Designing a minibinder for Edaphobacter Hcp

The target is the type VI secretion system tube protein Hcp from Edaphobacter: MTLQFFATVTGSIQGAFKGETLSTKLANKIPGVALSYSVLEPEGAATTKCQQRPVLFTKLWGASSPQFYQAAYTGEVLTSVLFEFFLPLSDGSQSLDHTILLSNATVSLSRQSVHAGQHDGPLIDTRYLHEIGFRFEKIEITSLTAHTEAHGQW

The starting binder has 85 residues: DDEEELKAFASLVFQLLSDLYELIQKFKQLLEEFGASEEAYKIANKLLQFYFKIFNSVVRFFQRANFAKNFRDFDDDDDDFDFHH

The target's site comprises a helical stretch (Pro66, Tyr69, Gln70, Tyr73, Thr74) and nearby loop residues, including Lys18, Trp61, Gly62, Ala63 and Tyr128. Two binder helices lie against it. Nothing here is measured in a lab: structures and outcomes alike are computed. Each variant is built on and compared with the incumbent, the best design so far. Substitutions are always in the binder.

1. True or false: Phe14Met weakens predicted binding. Result: true, by a wide margin. In helix 1, Phe14 rests against the target's Pro66, Tyr69 and Gln70; with methionine, no reliable complex emerges. A flexible chain probably cannot replace a broad, rigid ring.

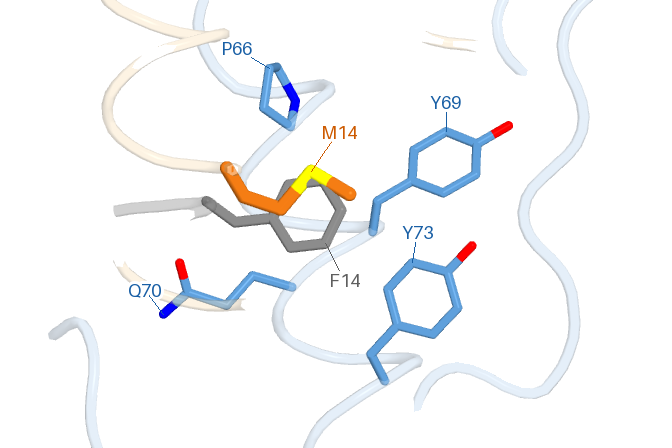
Phe14Met near the target's Pro66, Tyr69 and Gln70, with the old side chain gray, the new orange and target residues blue. These views use one predicted model apiece and draw its polar contacts as dashes; the discussion ignores those that don't recur across predictions.

2. How is predicted binding affected by Lys7Thr? Result: negatively. Either helix 1 residue touches the target's Thr74, but the pose moves, and binder Gln63 meets target Tyr73. Lysine's longer reach may suit the spacing better.

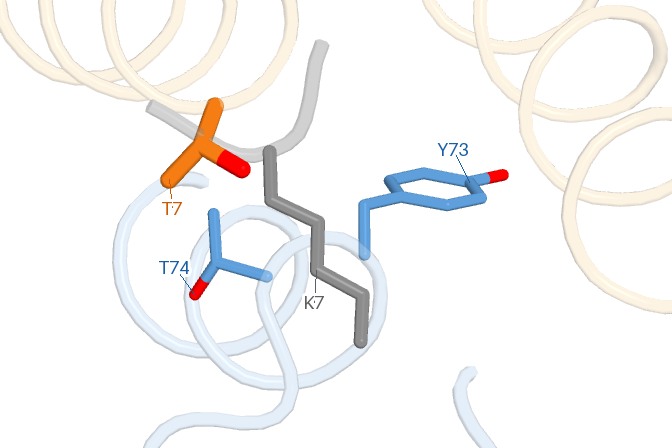
Lys7Thr beside the target's Tyr73 and Thr74.

3. Is Ser11Thr+Tyr21Phe+Asn56Arg+Asn66Pro predicted to bind more tightly or more loosely? Result: neither; it does about as well. Thr11 still meets the target's Gln70, and Phe21 its Trp61, Gly62 and Ala63. Arg56 only grazes the target, Pro66 gives up the asparagine's contact with target Tyr73, and binder Tyr51 leaves Trp61. Gains and losses could be cancelling.

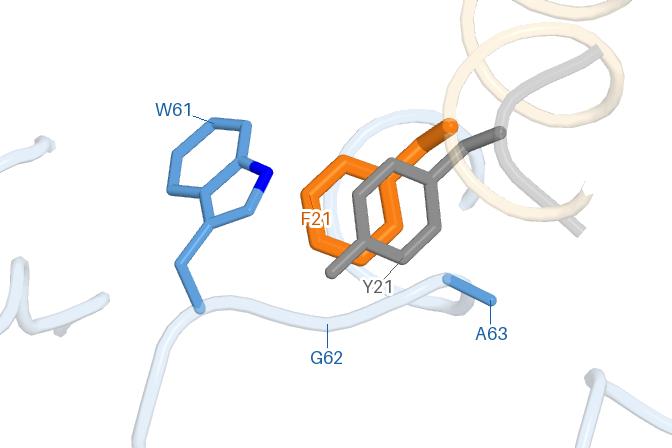
Tyr21Phe beside the target's Trp61, Gly62 and Ala63.

4. Would you expect Phe14Thr to help the binder engage? Result: no, it should hinder engagement severely. No dependable pose remains. Threonine, small and polar, presumably leaves the target's Pro66 and Tyr69 uncovered; like methionine, it lacks the ring.

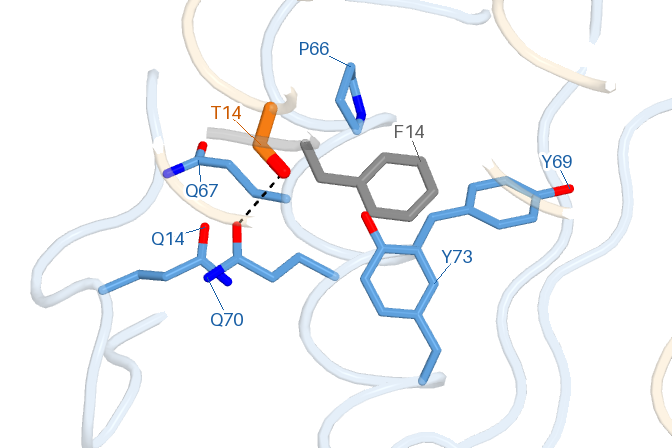
Phe14Thr near the target's Pro66, Tyr69 and Gln70.

5. True or false: Leu6Met+Tyr21Met+Phe52Gly+Phe55Leu lowers predicted affinity. Result: true, and greatly. Around the target's Trp61, Met21 and binder Tyr51 lose contact, while Gly52 hardly reaches it and abandons target Tyr128. Leu55 keeps Trp61 but loses the target's Pro66 and Tyr69. New contacts, including Met6 with target Tyr73 and a salt bridge from binder Asp75 to target Arg111, do not compensate. Stripping out aromatic rings is the likely cause, though no substitution is isolated.

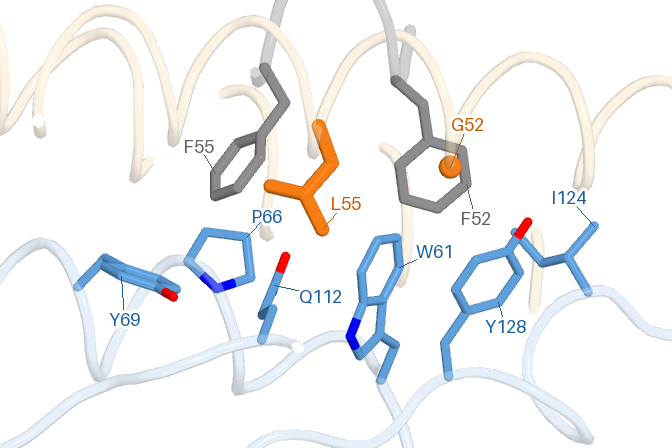
Phe55Leu and Phe52Gly near the target's Trp61, Pro66, Tyr69 and Tyr128.

6. What does Leu6Pro+Phe14Glu+Leu17Ile+Tyr21Thr do to predicted binding? Result: it harms it badly. The complex cannot be placed with confidence. Losing Phe14 could suffice, judging by the earlier variants, but proline may also disturb helix 1, and Thr21 removes a ring that lay against the target's Trp61.

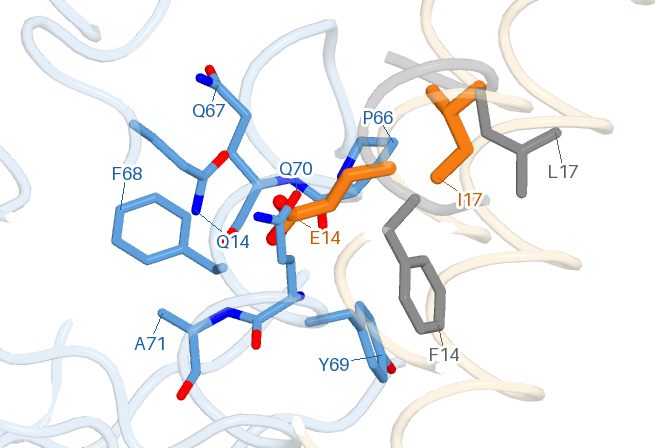
Phe14Glu and Leu17Ile, laid onto the incumbent's pose, near the target's Pro66, Tyr69 and Gln70.

7. Could you tell me whether Ser11Tyr tightens or loosens modelled binding? Result: neither, to speak of. Tyrosine keeps serine's contact with the target's Gln70 and reaches its Ile13, while binder Gln15 gains a hydrogen bond to target Gln14. There seems to be room here, but little reward for filling it.

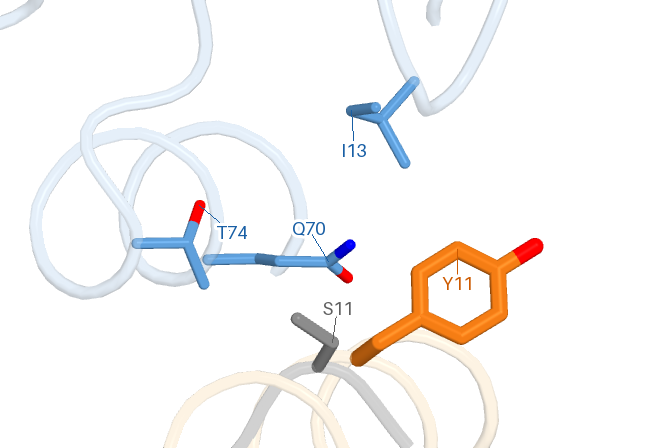
Ser11Tyr beside the target's Ile13, Gln70 and Thr74.

8. Should Ala10Arg+Gln15His+Tyr21Trp+Phe52Val aid engagement? Result: no, the prediction is far poorer, with no trustworthy pose. Arginine might crowd the target's Tyr73, where alanine fitted, and valine might cover its Trp61 and Tyr128 poorly. The individual effects cannot be separated.

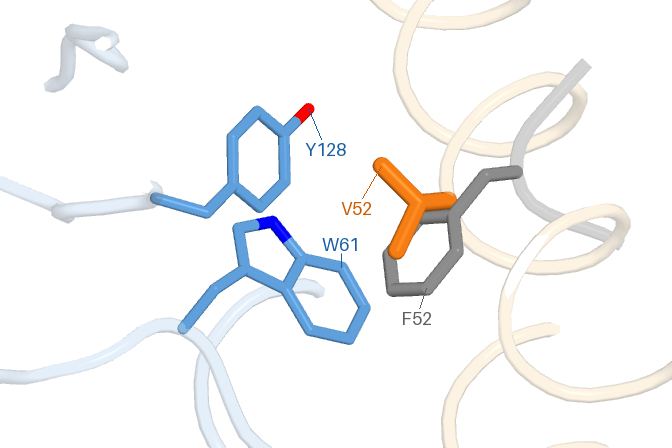
Phe52Val, laid onto the incumbent's pose, near the target's Trp61 and Tyr128.

9. True or false: Ser11Thr+Tyr51Gln+Phe52Ala+Phe62Trp weakens predicted binding. Result: true, drastically. No convincing complex forms. Helix 2 loses rings that met the target's Trp61 and gains bulk beside its Tyr73. These seem likelier culprits than Thr11, which appeared harmlessly in variant 3.

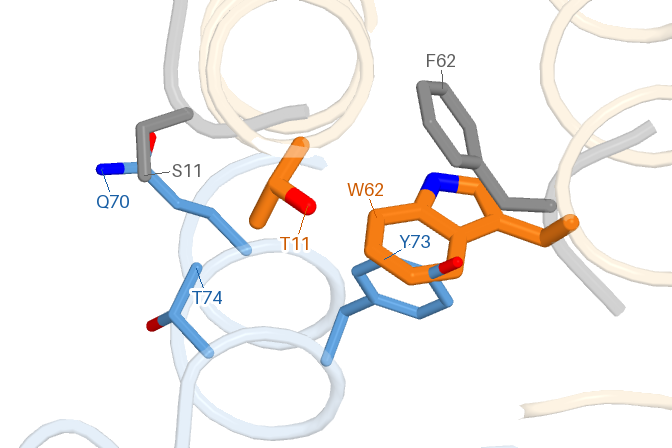
Ser11Thr and Phe62Trp, laid onto the incumbent's pose, near the target's Gln70, Tyr73 and Thr74.

10. How does predicted binding respond to Leu17Val? Result: it declines. Both residues touch the target's Pro66, so no contact disappears. Valine is shorter and less at home in a helix, which may make the fit less snug.

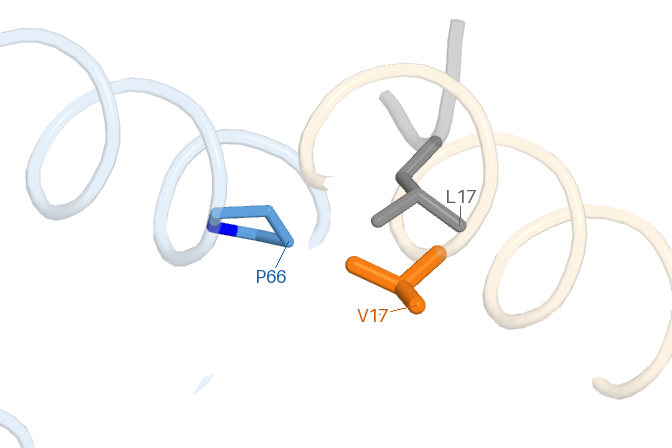
Leu17Val beside the target's Pro66.

11. Is Tyr21Phe alone predicted to bind more tightly or more loosely? Result: more tightly, and it becomes the incumbent. The ring still covers the target's Trp61, Gly62 and Ala63, but the pose adjusts and the backbone of binder Val59 hydrogen-bonds to target Tyr73. This largely nonpolar patch may prefer a ring without a hydroxyl. The accompanying substitutions in variant 3 apparently masked the benefit.

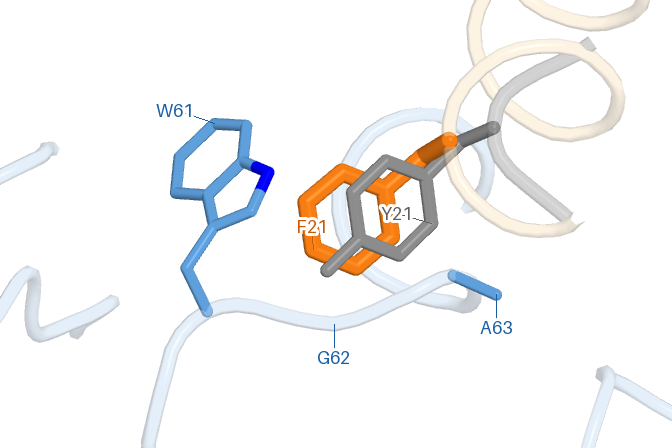
Tyr21Phe against the target's Trp61, Gly62 and Ala63.

12. Would you expect Lys7Gln+Leu48Ile+Val59Ser+Phe62Asn to help? Result: no, it should hurt considerably. The pose becomes unreliable. Val59 and Phe62 in helix 2 lay against the target's Tyr69 and Tyr73 respectively, and small polar replacements plausibly serve those rings poorly. Losing Lys7 may also contribute.

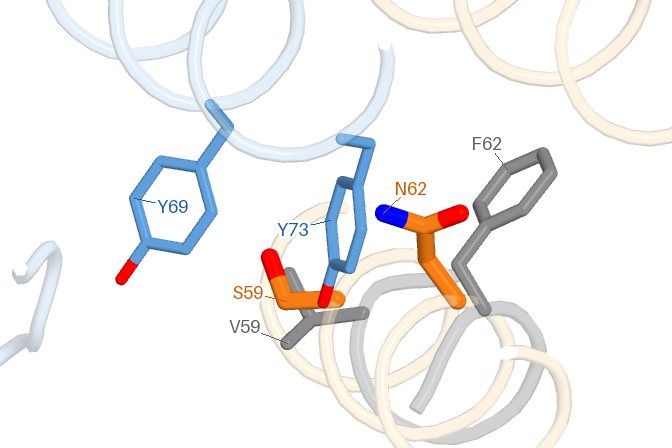
Val59Ser and Phe62Asn, laid onto the incumbent's pose, near the target's Tyr69 and Tyr73.

13. True or false: Gln63Val reduces predicted affinity. Result: false; it is about unchanged. Valine drops this helix 2 position's contact with the target's Tyr73. As the pose moves, binder Leu6 and Ala10 meet that tyrosine, while Phe14 and Val59 let go of it. The exchange looks roughly even.

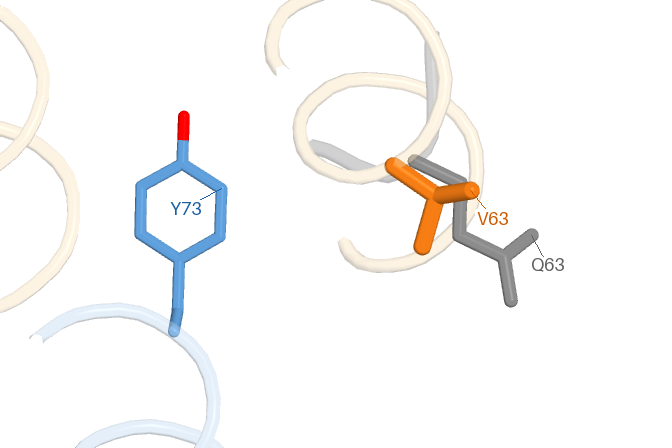
Gln63Val near the target's Tyr73.

14. How is computed binding affected by Phe52Ile? Result: for the worse. Isoleucine still touches the target's Trp61 and Tyr128, though in an altered pose. Being hydrophobic seems insufficient; a flat ring probably fits these aromatic neighbors better.

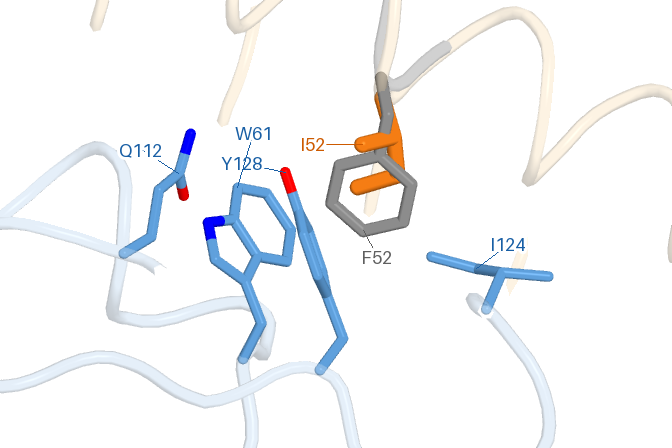
Phe52Ile beside the target's Trp61 and Tyr128.

15. Would you say Arg72Gln tightens or loosens predicted binding? Result: neither. This loop arginine had no lasting target contact. Glutamine touches the target's Ser108 in a shifted pose, without evident benefit, so it is not kept.

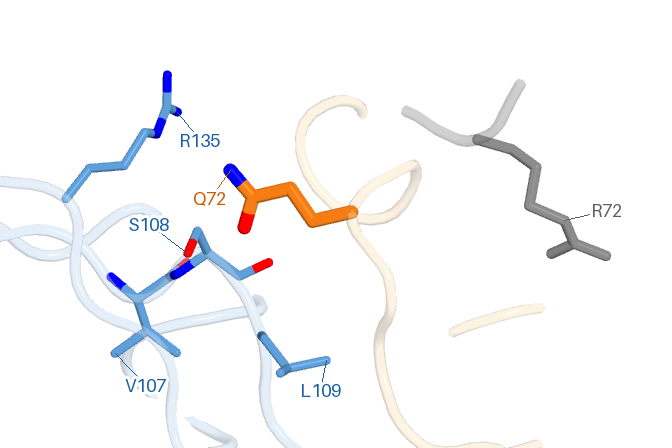
Arg72Gln, with the old binder laid onto the new pose, near the target's Ser108 and Leu109.

16. Would you expect Asn66Arg+Phe67Asn+Arg72Gln+Asp73Val to aid engagement? Result: yes, it should help, and the whole set joins the incumbent. Asn66 in helix 2 only brushed the target's Tyr73; arginine lies against it and hydrogen-bonds to its backbone. The other substituted residues make no steady target contact. The binder resettles: Leu6 and Ala10 meet Tyr73, Phe14 leaves it, and Phe62 replaces Val59 in making a backbone hydrogen bond to it. Arg66 is an attractive explanation, but is never tested alone.

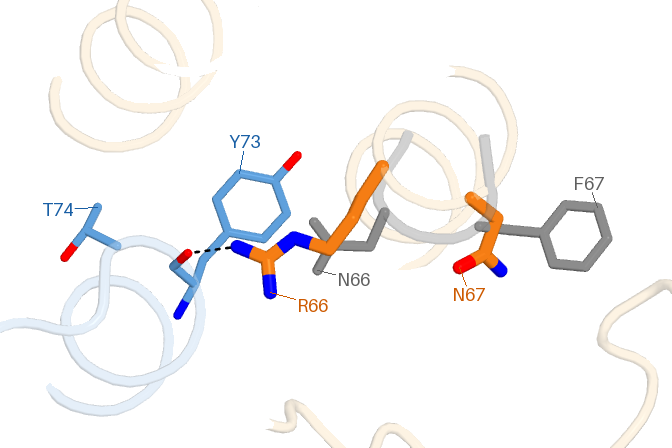
Asn66Arg and Phe67Asn near the target's Tyr73 and Thr74.

17. True or false: Ala8Glu weakens predicted binding. Result: false; it holds about level, and the incumbent stays. Neither residue at this helix 1 position engages the target, so the added charge probably faces solvent.

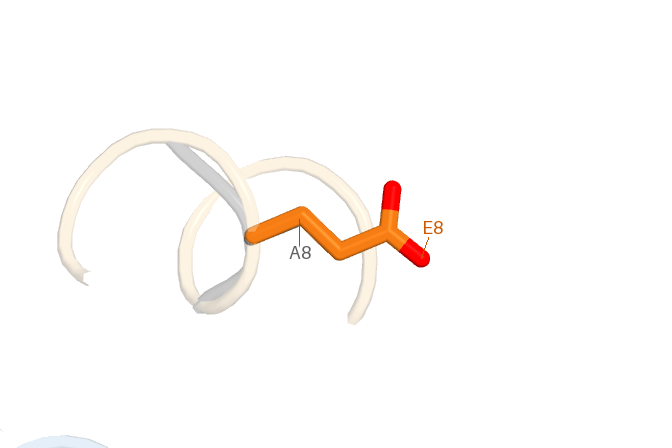
Ala8Glu, with no target residue close enough to draw.

The best design is variant 16, carrying Tyr21Phe+Asn66Arg+Phe67Asn+Arg72Gln+Asp73Val. Its modelled interface is confident, and it is predicted to bind far better than the start.

Final sequence: DDEEELKAFASLVFQLLSDLFELIQKFKQLLEEFGASEEAYKIANKLLQFYFKIFNSVVRFFQRARNAKNFQVFDDDDDDFDFHH

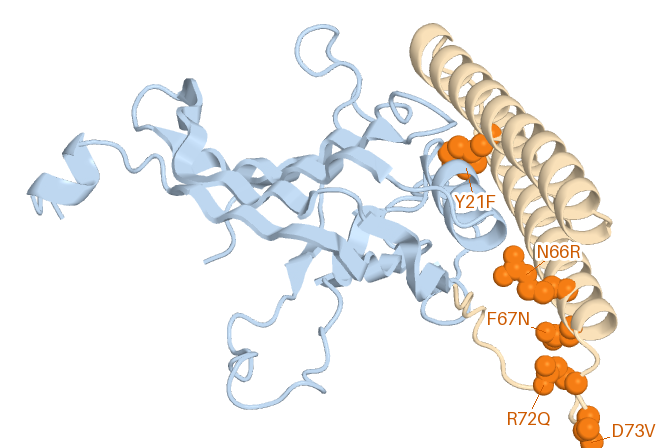
The final complex, with the target pale blue, the binder pale orange and side chains that differ from the start as orange spheres.

What does this target want? The predictions favor aromatic and nonpolar cover for its exposed rings. Single substitutions support binder Phe14 over the target's Pro66, Tyr69 and Gln70, Leu17 against Pro66, Phe21 on the Trp61 loop, and Phe52 against Trp61 and Tyr128. Binder Tyr51, Phe55, Val59 and Phe62 extend this surface, though they are tested only in combinations.

Around that core, the predictions favor long side chains: binder Lys7 at target Thr74 and, less certainly, Arg66 at target Tyr73. Binder Ser18, Asp19 and Glu22 supply a hydrogen bond and salt bridges to target Lys18, but are never varied. Binder positions 8, 11, 63 and 72 tolerate the changes tried. Avoid replacing the core rings with smaller or flexible side chains, shortening Leu17 or Lys7, and assuming that an extra contact means tighter predicted binding.